The target was an L,D-transpeptidase-like protein from Propionibacteriales.

Target sequence: MASTAKRCDVRPVPAGTGGGRRIVISQGQNWVWLIDARGKVVRQAGIIDNPRYLKPGTYRSGAKCGRAAKIRKNTDGASLYLNNFVRFAPCGIGFHQIPTYKRGGAQIHADWLLGTNAKASHGCIRVSKAMSSYIWSFTTTGTRVVVIR

Starting antibody Fv, numbered sequentially along each chain: VH: DVQLQESGPSLVKPSQTLSLTCSVTGDSIYSSVISWIRKFPGNRLEYMGFVSSNNRTYYNPSLKSRISITRDTSKNQYYLDLNSVTTEDTATYYCANAINLYWGQGTLVTVSA VL: DIVLTQSPATLSVTPGNSVSLSCRASQSIRSYLHWYQQKSHESPRLLIKYTLILESGIPSRFSGSGSGTDFTLSINSVETEDFGMYFCQQSKKLPLTFGGGTKLEIK

This is the structural model for those sequences.
């Protein structure tokens, strides 16, 4: 059994995102930071988004437009699951794992594409399975999500 | 309806730099991540690397000191430069979309004195 | 690097019969395995992505199966247009790697 030497991709939180407990998304870097109340970055990783459908601003996680705040096995209504969906923008925008095919369960692309500026089909934020679980646990009603360029 | 087309010289001398262009046409949410792959005589395929339009790159360690993959988003073109070529770099070179897995038609490059 | 081993190297088949092509990975690639067809002087054509998802426009006589390290491409009732080279490719880990190919030929 080989030990895993994990390479740390550590990036500073961009200026001008406020303070305290929050999630920060940089569209230009294709990156996300989870930041605790003391300002410590507890997790960070690459993402895929689509800036056409999600504009910079401060959003808050939770139910929107009468739709649930979190959905474990969300769907596109067709061939895909959007697992660990966490809503933060009106009405259908949230974080989720890279979509998985309902048939066979494979992700629609591999994790190593996260952090590139590949485009999601909508404004949702694709993250790794592990990061989707961290975001699920991190968020409560009203958790700030700060989106910058 | 994305198309990829490789272009560049078909003959390069040893020790020179092999330079190829991938032109991408059509609208696609997938055109932002382009890979280069080559097929040697004898049908062996080698992944060379990728560049994304936000300038993230990966280079196969076997080529790392010799390879550069770049892009010009205003022209929707992606470039491969391979330095210090030898006859062992003779291959058909392809660009491909890393997300939807579609390939260009390929261009044969022969490295010969 | 993850090594993909394809077998057999050459497979002779009479049109109408069914065949199975094998691809084995040197370590688990879960379901990140793709199958391509390549005819002479053409670019690779994606057939099956992520082990079992048929690409749009590919005839239903093609199917994929497997997981982990052992993968199979099946062609039911081979047609004359199916002859050519078949490659597997993994996308779990960089660098992406390819199998050595199986030549499907008429006989």
């Amino acid at each position: 059994m080989a030990s895993t030497a994990k390479r740390c991709d550590v990036r500073p939180v961009p200026a001008g995102t406020g303070g305290g407990r929050r999630i920060v998304i940089s569209q230009g870097q294709n990156w996300v930071w989870l930041i605790d109340a003391r300002g410590k970055v507890v997790r960070q990783a690459g993402i895929i988004d689509n800036p056409r459908y999600l504009k910079p601003g401060t959003y808050r996680s939770g139910a929107k437009c009468g739709r649930a705040a979190k959905i474990r096995k969300n769907t596109d209504g067709a061939s895909l699951y959007l697992n660990n969906f966490v809503r933060f923008a009106p009405c259908g925008i949230g974080f989720h794992q890279i979509p998985t095919y309902k048939r066979g369960g494979a992700q629609i692309h591999a994790d190593w594409l996260l952090g590139t500026n590949a485009k999601a089909s909508h404004g949702c934020i694709r993250v790794s399975k592990a990061m989707s679980s961290y975001i699920w646990s991190f968020t409560t009603t009203g958790t700030r999500v700060v989106v910058i360029r | 309806d994305v198309q990829l087309q490789e272009s560049g010289p078909s003959l390069v001398k040893p020790s020179q730099t092999l330079s190829l262009t991938c032109s991408v046409t059509g609208d696609s949410i997938y055109s932002s991540v382009i890979s280069w792959i080559r097929k040697f005589p004898g049908n062996r395929l080698e992944y060379m690397g990728f560049v994304s339009s936000n300038n993230r790159t990966y280079y196969n360690p076997s080529l790392k000191s010799r390879i550069s993959i770049t892009r010009d988003t205003s022209k929707n073109q992606y470039y491969l430069d391979l330095n210090s070529v030898t006859t062992e770099d003779t291959a058909t070179y392809y660009c491909a979309n890393a997300i939807n897995l579609y390939w260009g038609q390929g261009t044969l490059v022969t490295v010969s004195a | 690097d993850i090594v993909l081993t394809q077998s057999p190297a050459t497979l002779s088949v009479t049109p109408g019969n069914s065949v199975s092509l094998s691809c084995r990975a040197s370590q688990s690639i879960r379901s990140y395995l793709h199958w391509y067809q390549q005819k002479s002087h053409e670019s690779p054509r994606l057939l099956i992505k992520y082990t079992l998802i048929l690409e749009s426009g590919i005839p239903s006589r093609f199917s994929g199966s497997g997981s982990g390290t052992d993968f199979t491409l099946s062609i039911n009732s081979v047609e004359t247009e199916d002859f050519g080279m078949y490659f597997c490719q993994q996308s779990k880990k960089l660098p992406l790697t390819f199998g050595g190919g199986t030549k499907l030929e008429i006989k």

All structures and binding outcomes here were computed by a model, and none was measured.

The first trial combined heavy I29D in CDR-H1 with light I53H in CDR-L2, and the pair was predicted to improve binding. Heavy Ile29 had only grazed the target's Lys119, whereas Asp packed against it, bringing a negative charge near a positive one. Light His53 kept the old packing on the target's Tyr101, and also packed on Arg103 and hydrogen-bonded to its backbone. Either mutation could have been responsible, and both entered the baseline.

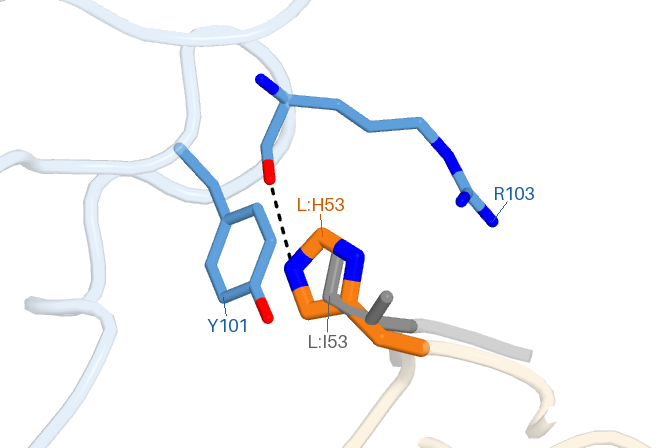
Light I53H, with the old side chain in gray, the new one in orange, and target residues Tyr101 and Arg103 in blue. Throughout, dashed lines are the polar contacts of just the one model drawn; a bond that most other predictions lack is treated as absent in the text.

Light Y32R, in CDR-L1, was expected to reduce affinity sharply. Tyr had hydrogen-bonded to the target's Gln107 and packed on Ala110, but Arg merely brushed these residues and Asp111. Several heavy-chain contacts disappeared too. A flexible, charged chain was apparently a poor substitute for a flat ring, and Tyr stayed.

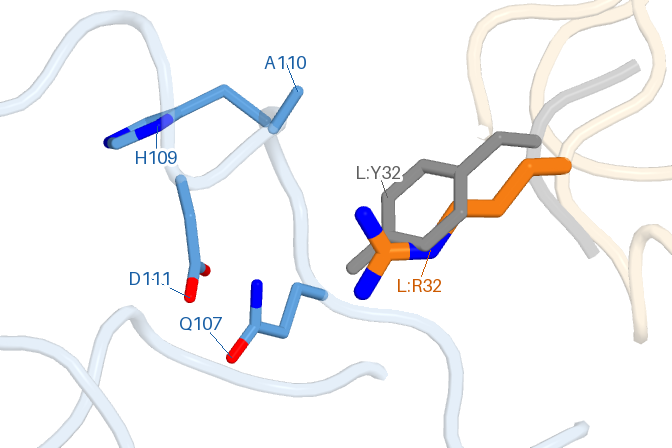
Light Y32R beside target residues Gln107, Ala110 and Asp111.

With heavy F50Q and N54K together in CDR-H2, the antibody was predicted to bind more weakly. Phe50 had packed on the target's Trp112 and Thr116, while Gln hardly reached Trp112. Asn54 had hydrogen-bonded to the target's Asn30 and the backbone of Gly115 and Asn117; the longer Lys bonded to the backbone of Gln27 and Gly28 instead. Either loss could have mattered, and neither mutation was kept.

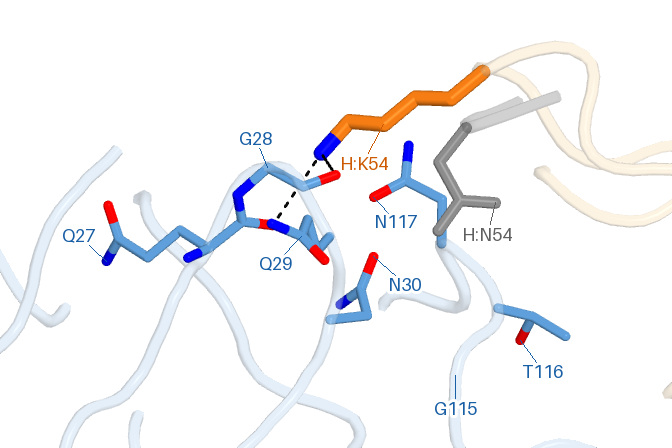
Heavy N54K with target residues Gln27, Gly28, Asn30, Gly115 and Asn117.

Light Y32F was expected to enhance affinity. Removing the hydroxyl cost the hydrogen bond to the target's Gln107, yet the ring now packed on Gln107, His109 and Ala110. This suggested that the ring's fit mattered more than the polar bond. Phe32 joined the baseline.

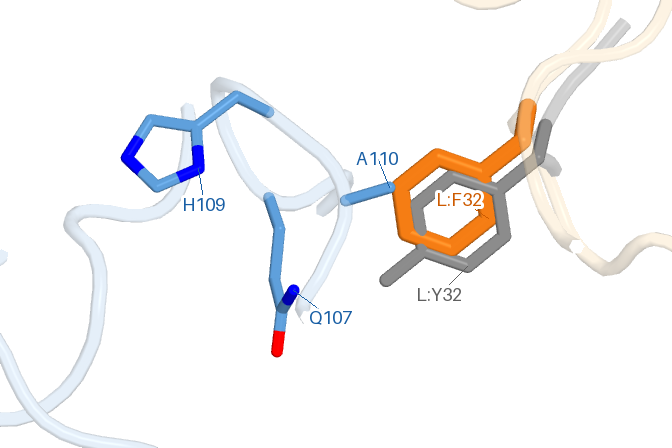
Light Y32F against target residues Gln107, His109 and Ala110.

Heavy N54Q was predicted to impair binding. Gln offered the same amide one carbon farther out, and like Lys it bonded to the target backbone at Gln27 and Gly28. The bonds to Asn30 and Gly115 went, as did the packing on Thr116. The site seemed to need the shorter reach of Asn, which was retained.

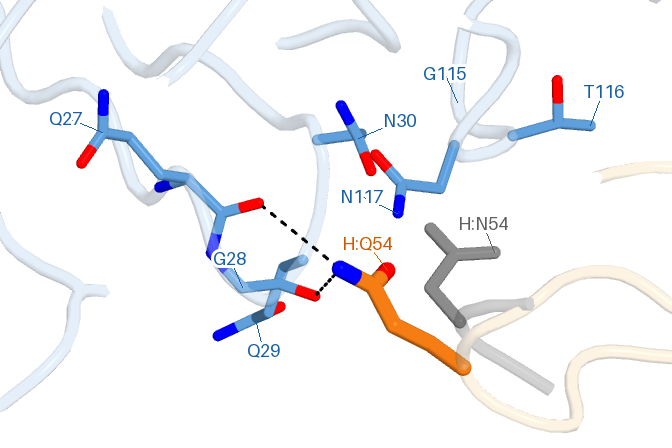
Heavy N54Q among target residues Gln27, Gly28, Asn30, Gly115 and Thr116.

The next trial paired heavy A98H in CDR-H3 with light S31T in CDR-L1, and the result was predicted to bind more weakly. Heavy His98 packed on the target's Trp112, which Ala had only skimmed, and light Thr31 packed on the target's Ala106 just as Ser had. These contacts did not explain the decline, and both mutations were dropped.

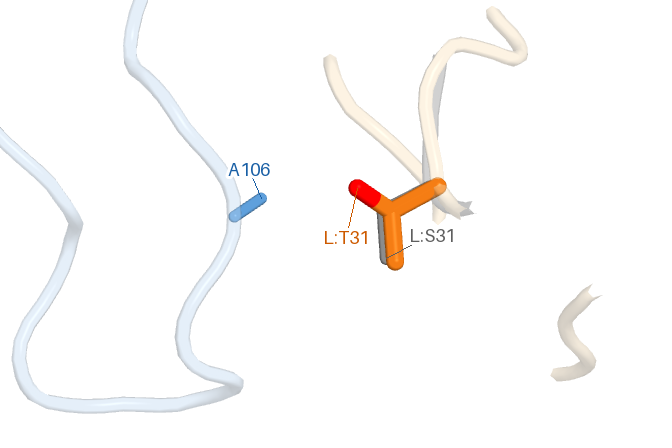
Light S31T next to target residue Ala106.

Heavy R56Y, in CDR-H2, left predicted binding about the same. Arg had formed a salt bridge with the target's Asp9 and a hydrogen bond to the Gly115 backbone, but also sat near the like charge of Arg11. Tyr traded all this for packing on Gly115 and Thr116. Gains and losses may have cancelled, and the baseline kept Arg.

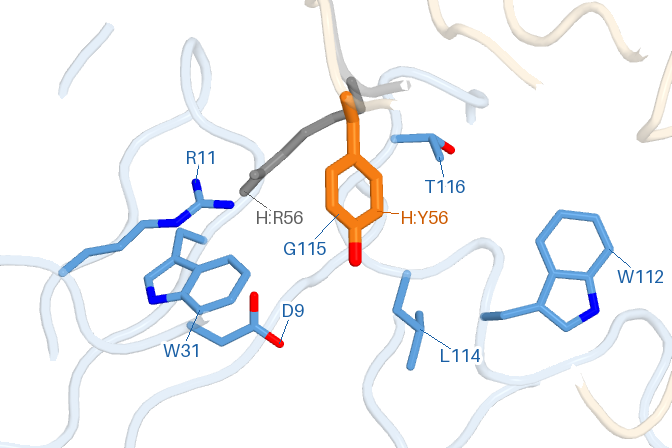
Heavy R56Y with target residues Asp9, Arg11, Gly115 and Thr116.

Nor was heavy F50Y expected to change affinity appreciably. Tyr packed on the target's Trp112 and Thr116 as Phe had, so the ring appeared to do the work, with the hydroxyl merely tolerated. Phe remained.

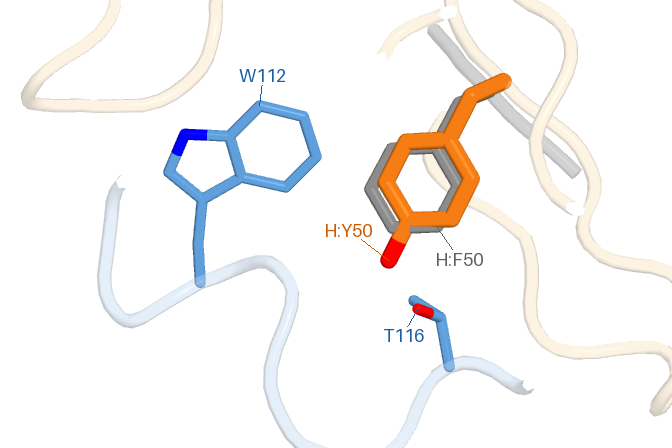
Heavy F50Y against target residues Trp112 and Thr116.

Light F32L was predicted to impair binding. Where Phe had lain against the target's Gln107, His109 and Ala110, Leu made only a glancing contact with Ala110. Hydrophobicity alone did not seem to be enough, and the mutation was set aside.

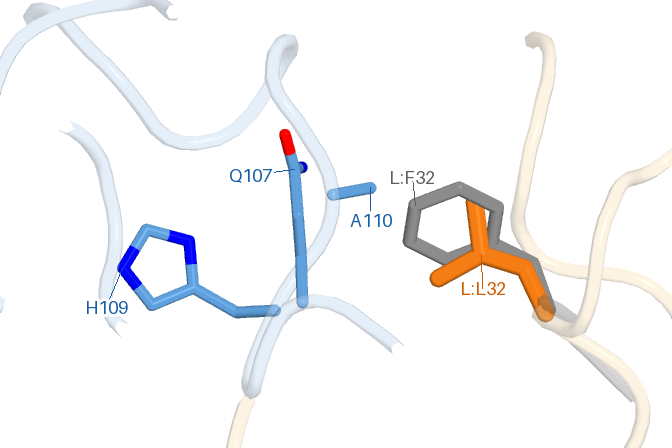
Light F32L near target residues Gln107, His109 and Ala110.

For heavy I99L, in CDR-H3, predicted affinity was essentially unchanged. Ile had packed on the target's Leu113 and Ala118, and its isomer packed on His109 instead. Meanwhile heavy Tyr30 picked up Ala118 and light Phe32 lost His109. The packing looked redistributed rather than improved, so Ile stayed.

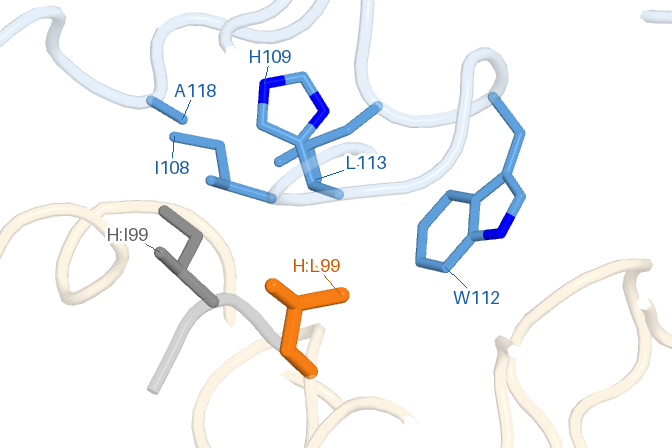
Heavy I99L with target residues His109, Leu113 and Ala118.

Light F32I was expected to reduce affinity. Ile held no lasting contact with the target, and new packing by heavy Arg56 and light Tyr50 did not compensate. As with Leu, a branched aliphatic side chain apparently could not cover the surface that a ring did. The baseline kept Phe.

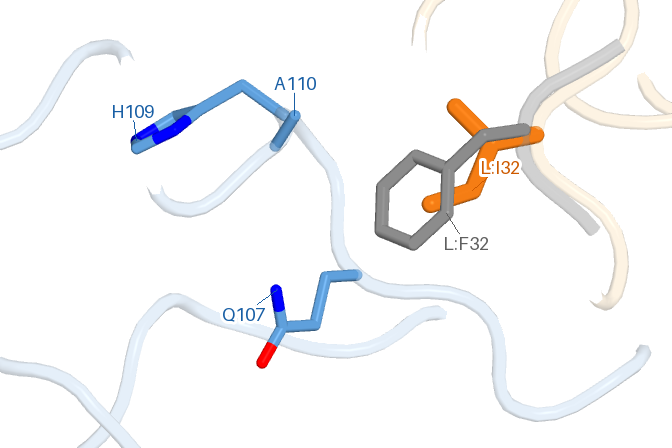
Light F32I beside target residues Gln107, His109 and Ala110.

A design carrying light L52S and H53Y, both in CDR-L2, was predicted to bind more weakly. Leu52 had packed on the target's Arg103, and the small Ser fell out of contact. Tyr53 preserved the packing on the target's Tyr101 and the bond to the Arg103 backbone, but no longer packed on Arg103. Leaving that long side chain uncovered was a plausible cause, though the two mutations could not be separated. Neither was carried forward.

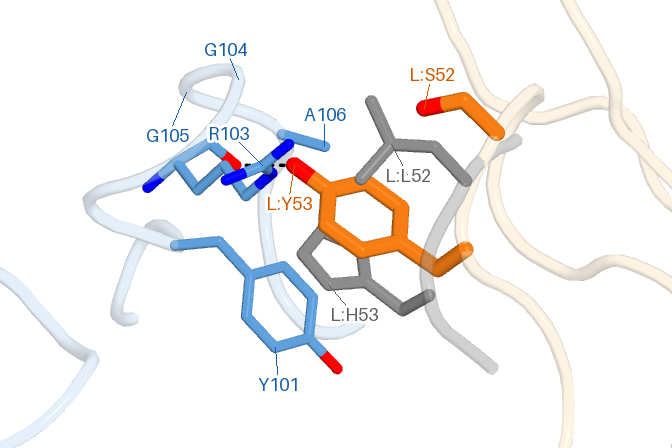
Light L52S and H53Y with target residues Tyr101 and Arg103.

Heavy D29Q, together with light L96W in CDR-L3, was predicted to impair binding. Heavy Asp29 had been only lightly touching the target's Lys119 in this baseline, and the neutral Gln made no stable contact. Light Trp96 packed on the target's Trp112, as Leu had. The lost charge or the added bulk might have been responsible, but the contacts did not settle it. Both were discarded.

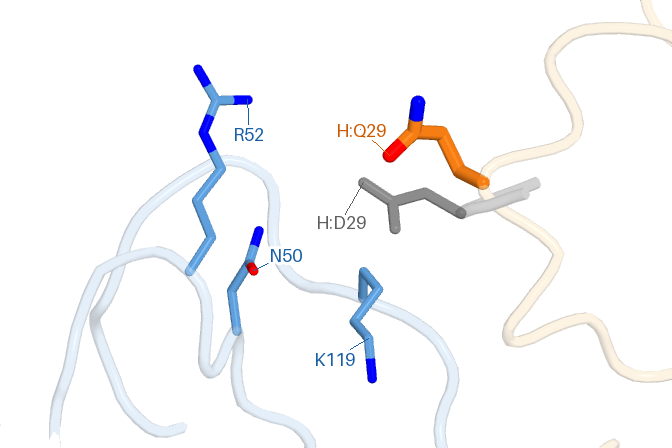
Heavy D29Q near target residues Asn50, Arg52 and Lys119.

Light Y50A, in CDR-L2, was expected to enhance affinity. Tyr had packed on the target's Tyr101, Ile108 and His109 and hydrogen-bonded to the Ile108 backbone, while Ala retained only Tyr101. These local losses could not explain the gain. Across the interface, however, heavy Asp29 gained a hydrogen bond to the target's Asn50, and heavy Ser52 one to the Asn117 backbone, although some packing on Thr116 was lost. Removing the ring may have let the antibody settle differently. Ala50 became part of the baseline.

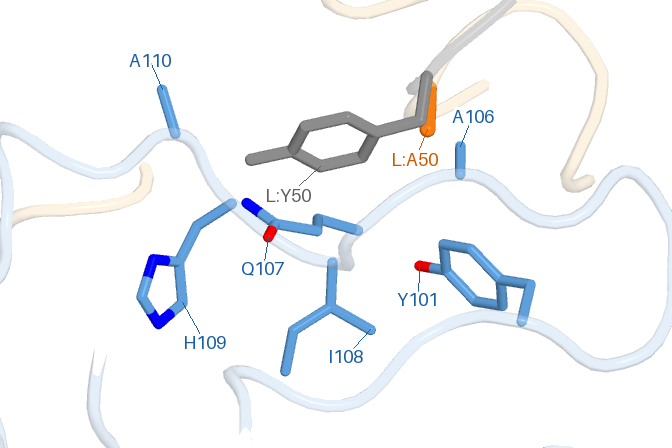
Light Y50A with target residues Tyr101, Ile108 and His109.

Heavy S32G, in CDR-H1, made little difference to predicted binding. Without a side chain, the position only grazed the target's Asn117, on which Ser had packed. Heavy Asp29 lost its contacts, including a salt bridge with the target's Arg52, while heavy Tyr30 gained contacts with His109, Leu113 and Lys119. The loop seemed to have found a comparable alternative arrangement, and Ser was kept.

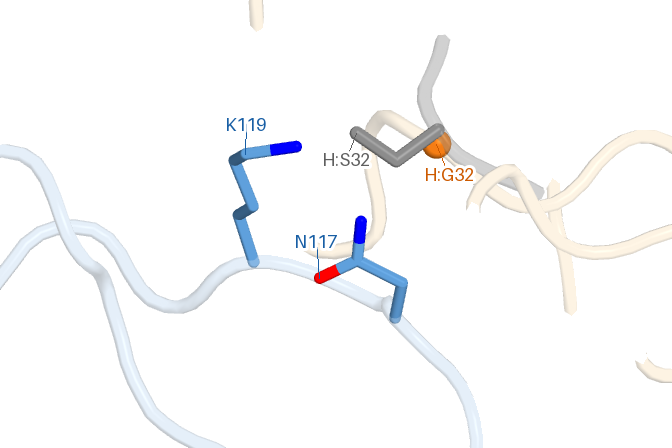
Heavy S32G beside target residues Asn117 and Lys119.

With light H53M, the antibody was predicted to bind about as tightly as the baseline. Met still packed on the target's Tyr101 but gave up both the packing and the backbone hydrogen bond at Arg103. Those contacts therefore looked dispensable, at least with light Leu52 still in place. His stayed.

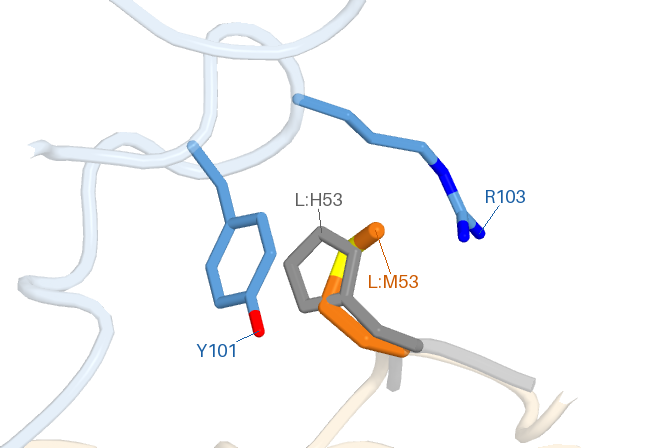
Light H53M with target residues Tyr101 and Arg103.

Heavy S32H was expected to leave affinity much as it was. Despite its size, His made only faint contact with the target's Asn117. Heavy Val33 and Ser52 regained packing on the target's Thr116, while heavy Asp29 lost its bond to Asn50. Taken with Gly, this suggested a tolerant position, and the baseline stood.

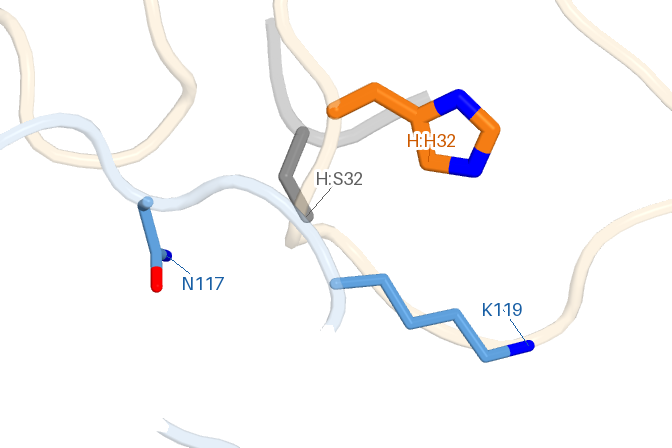
Heavy S32H near target residues Asn117 and Lys119.

The best design overall thus carried heavy I29D with light Y32F, Y50A and I53H. It was predicted to bind far more tightly than the starting antibody, and its interface was modelled with confidence.

Final sequence: VH: DVQLQESGPSLVKPSQTLSLTCSVTGDSDYSSVISWIRKFPGNRLEYMGFVSSNNRTYYNPSLKSRISITRDTSKNQYYLDLNSVTTEDTATYYCANAINLYWGQGTLVTVSA VL: DIVLTQSPATLSVTPGNSVSLSCRASQSIRSFLHWYQQKSHESPRLLIKATLHLESGIPSRFSGSGSGTDFTLSINSVETEDFGMYFCQQSKKLPLTFGGGTKLEIK

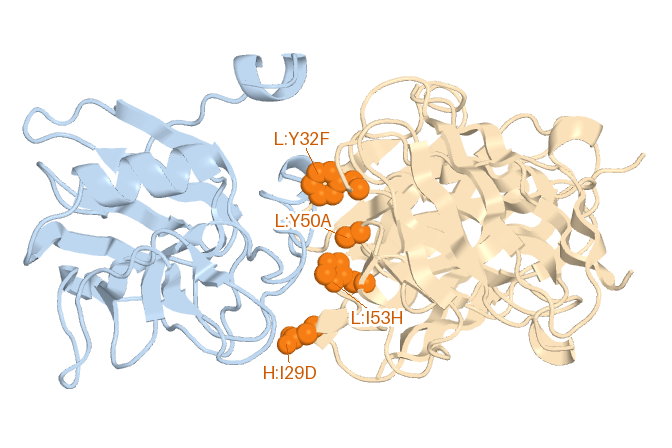
The whole final complex, with the target in pale blue, the antibody in pale orange, and side chains that differ from the start as orange spheres.

Taken together, the predictions favored two well-defined side chains. One was an aromatic ring at light 32, best as Phe, lying on the target's Gln107, His109 and Ala110. The other was the short amide of heavy Asn54, bonding to the target's Asn30 and Gly115 backbone and packing on Thr116 and Asn117. The target's Trp112 was surrounded by light Leu94 and Leu96 and a ring at heavy 50, where Phe and Tyr served equally. At light 50, small Ala was preferred to Tyr.

At the edges, the best model placed heavy Asp27 and Asp29 against the target's Arg52, and light Leu52 and His53 against Arg103, with the latter also on Tyr101. Support for these choices was less direct: Asp29 and Leu52 were changed only in paired mutations, Asp27 was never varied, and Met could replace His53. Heavy 32, 56 and 99 tolerated the substitutions tried.

The predictions argued against Arg or branched aliphatic residues at light 32 and longer side chains at heavy 54. More tentatively, they also disfavored stripping the packing from the target's Arg103 or adding bulk beside Trp112.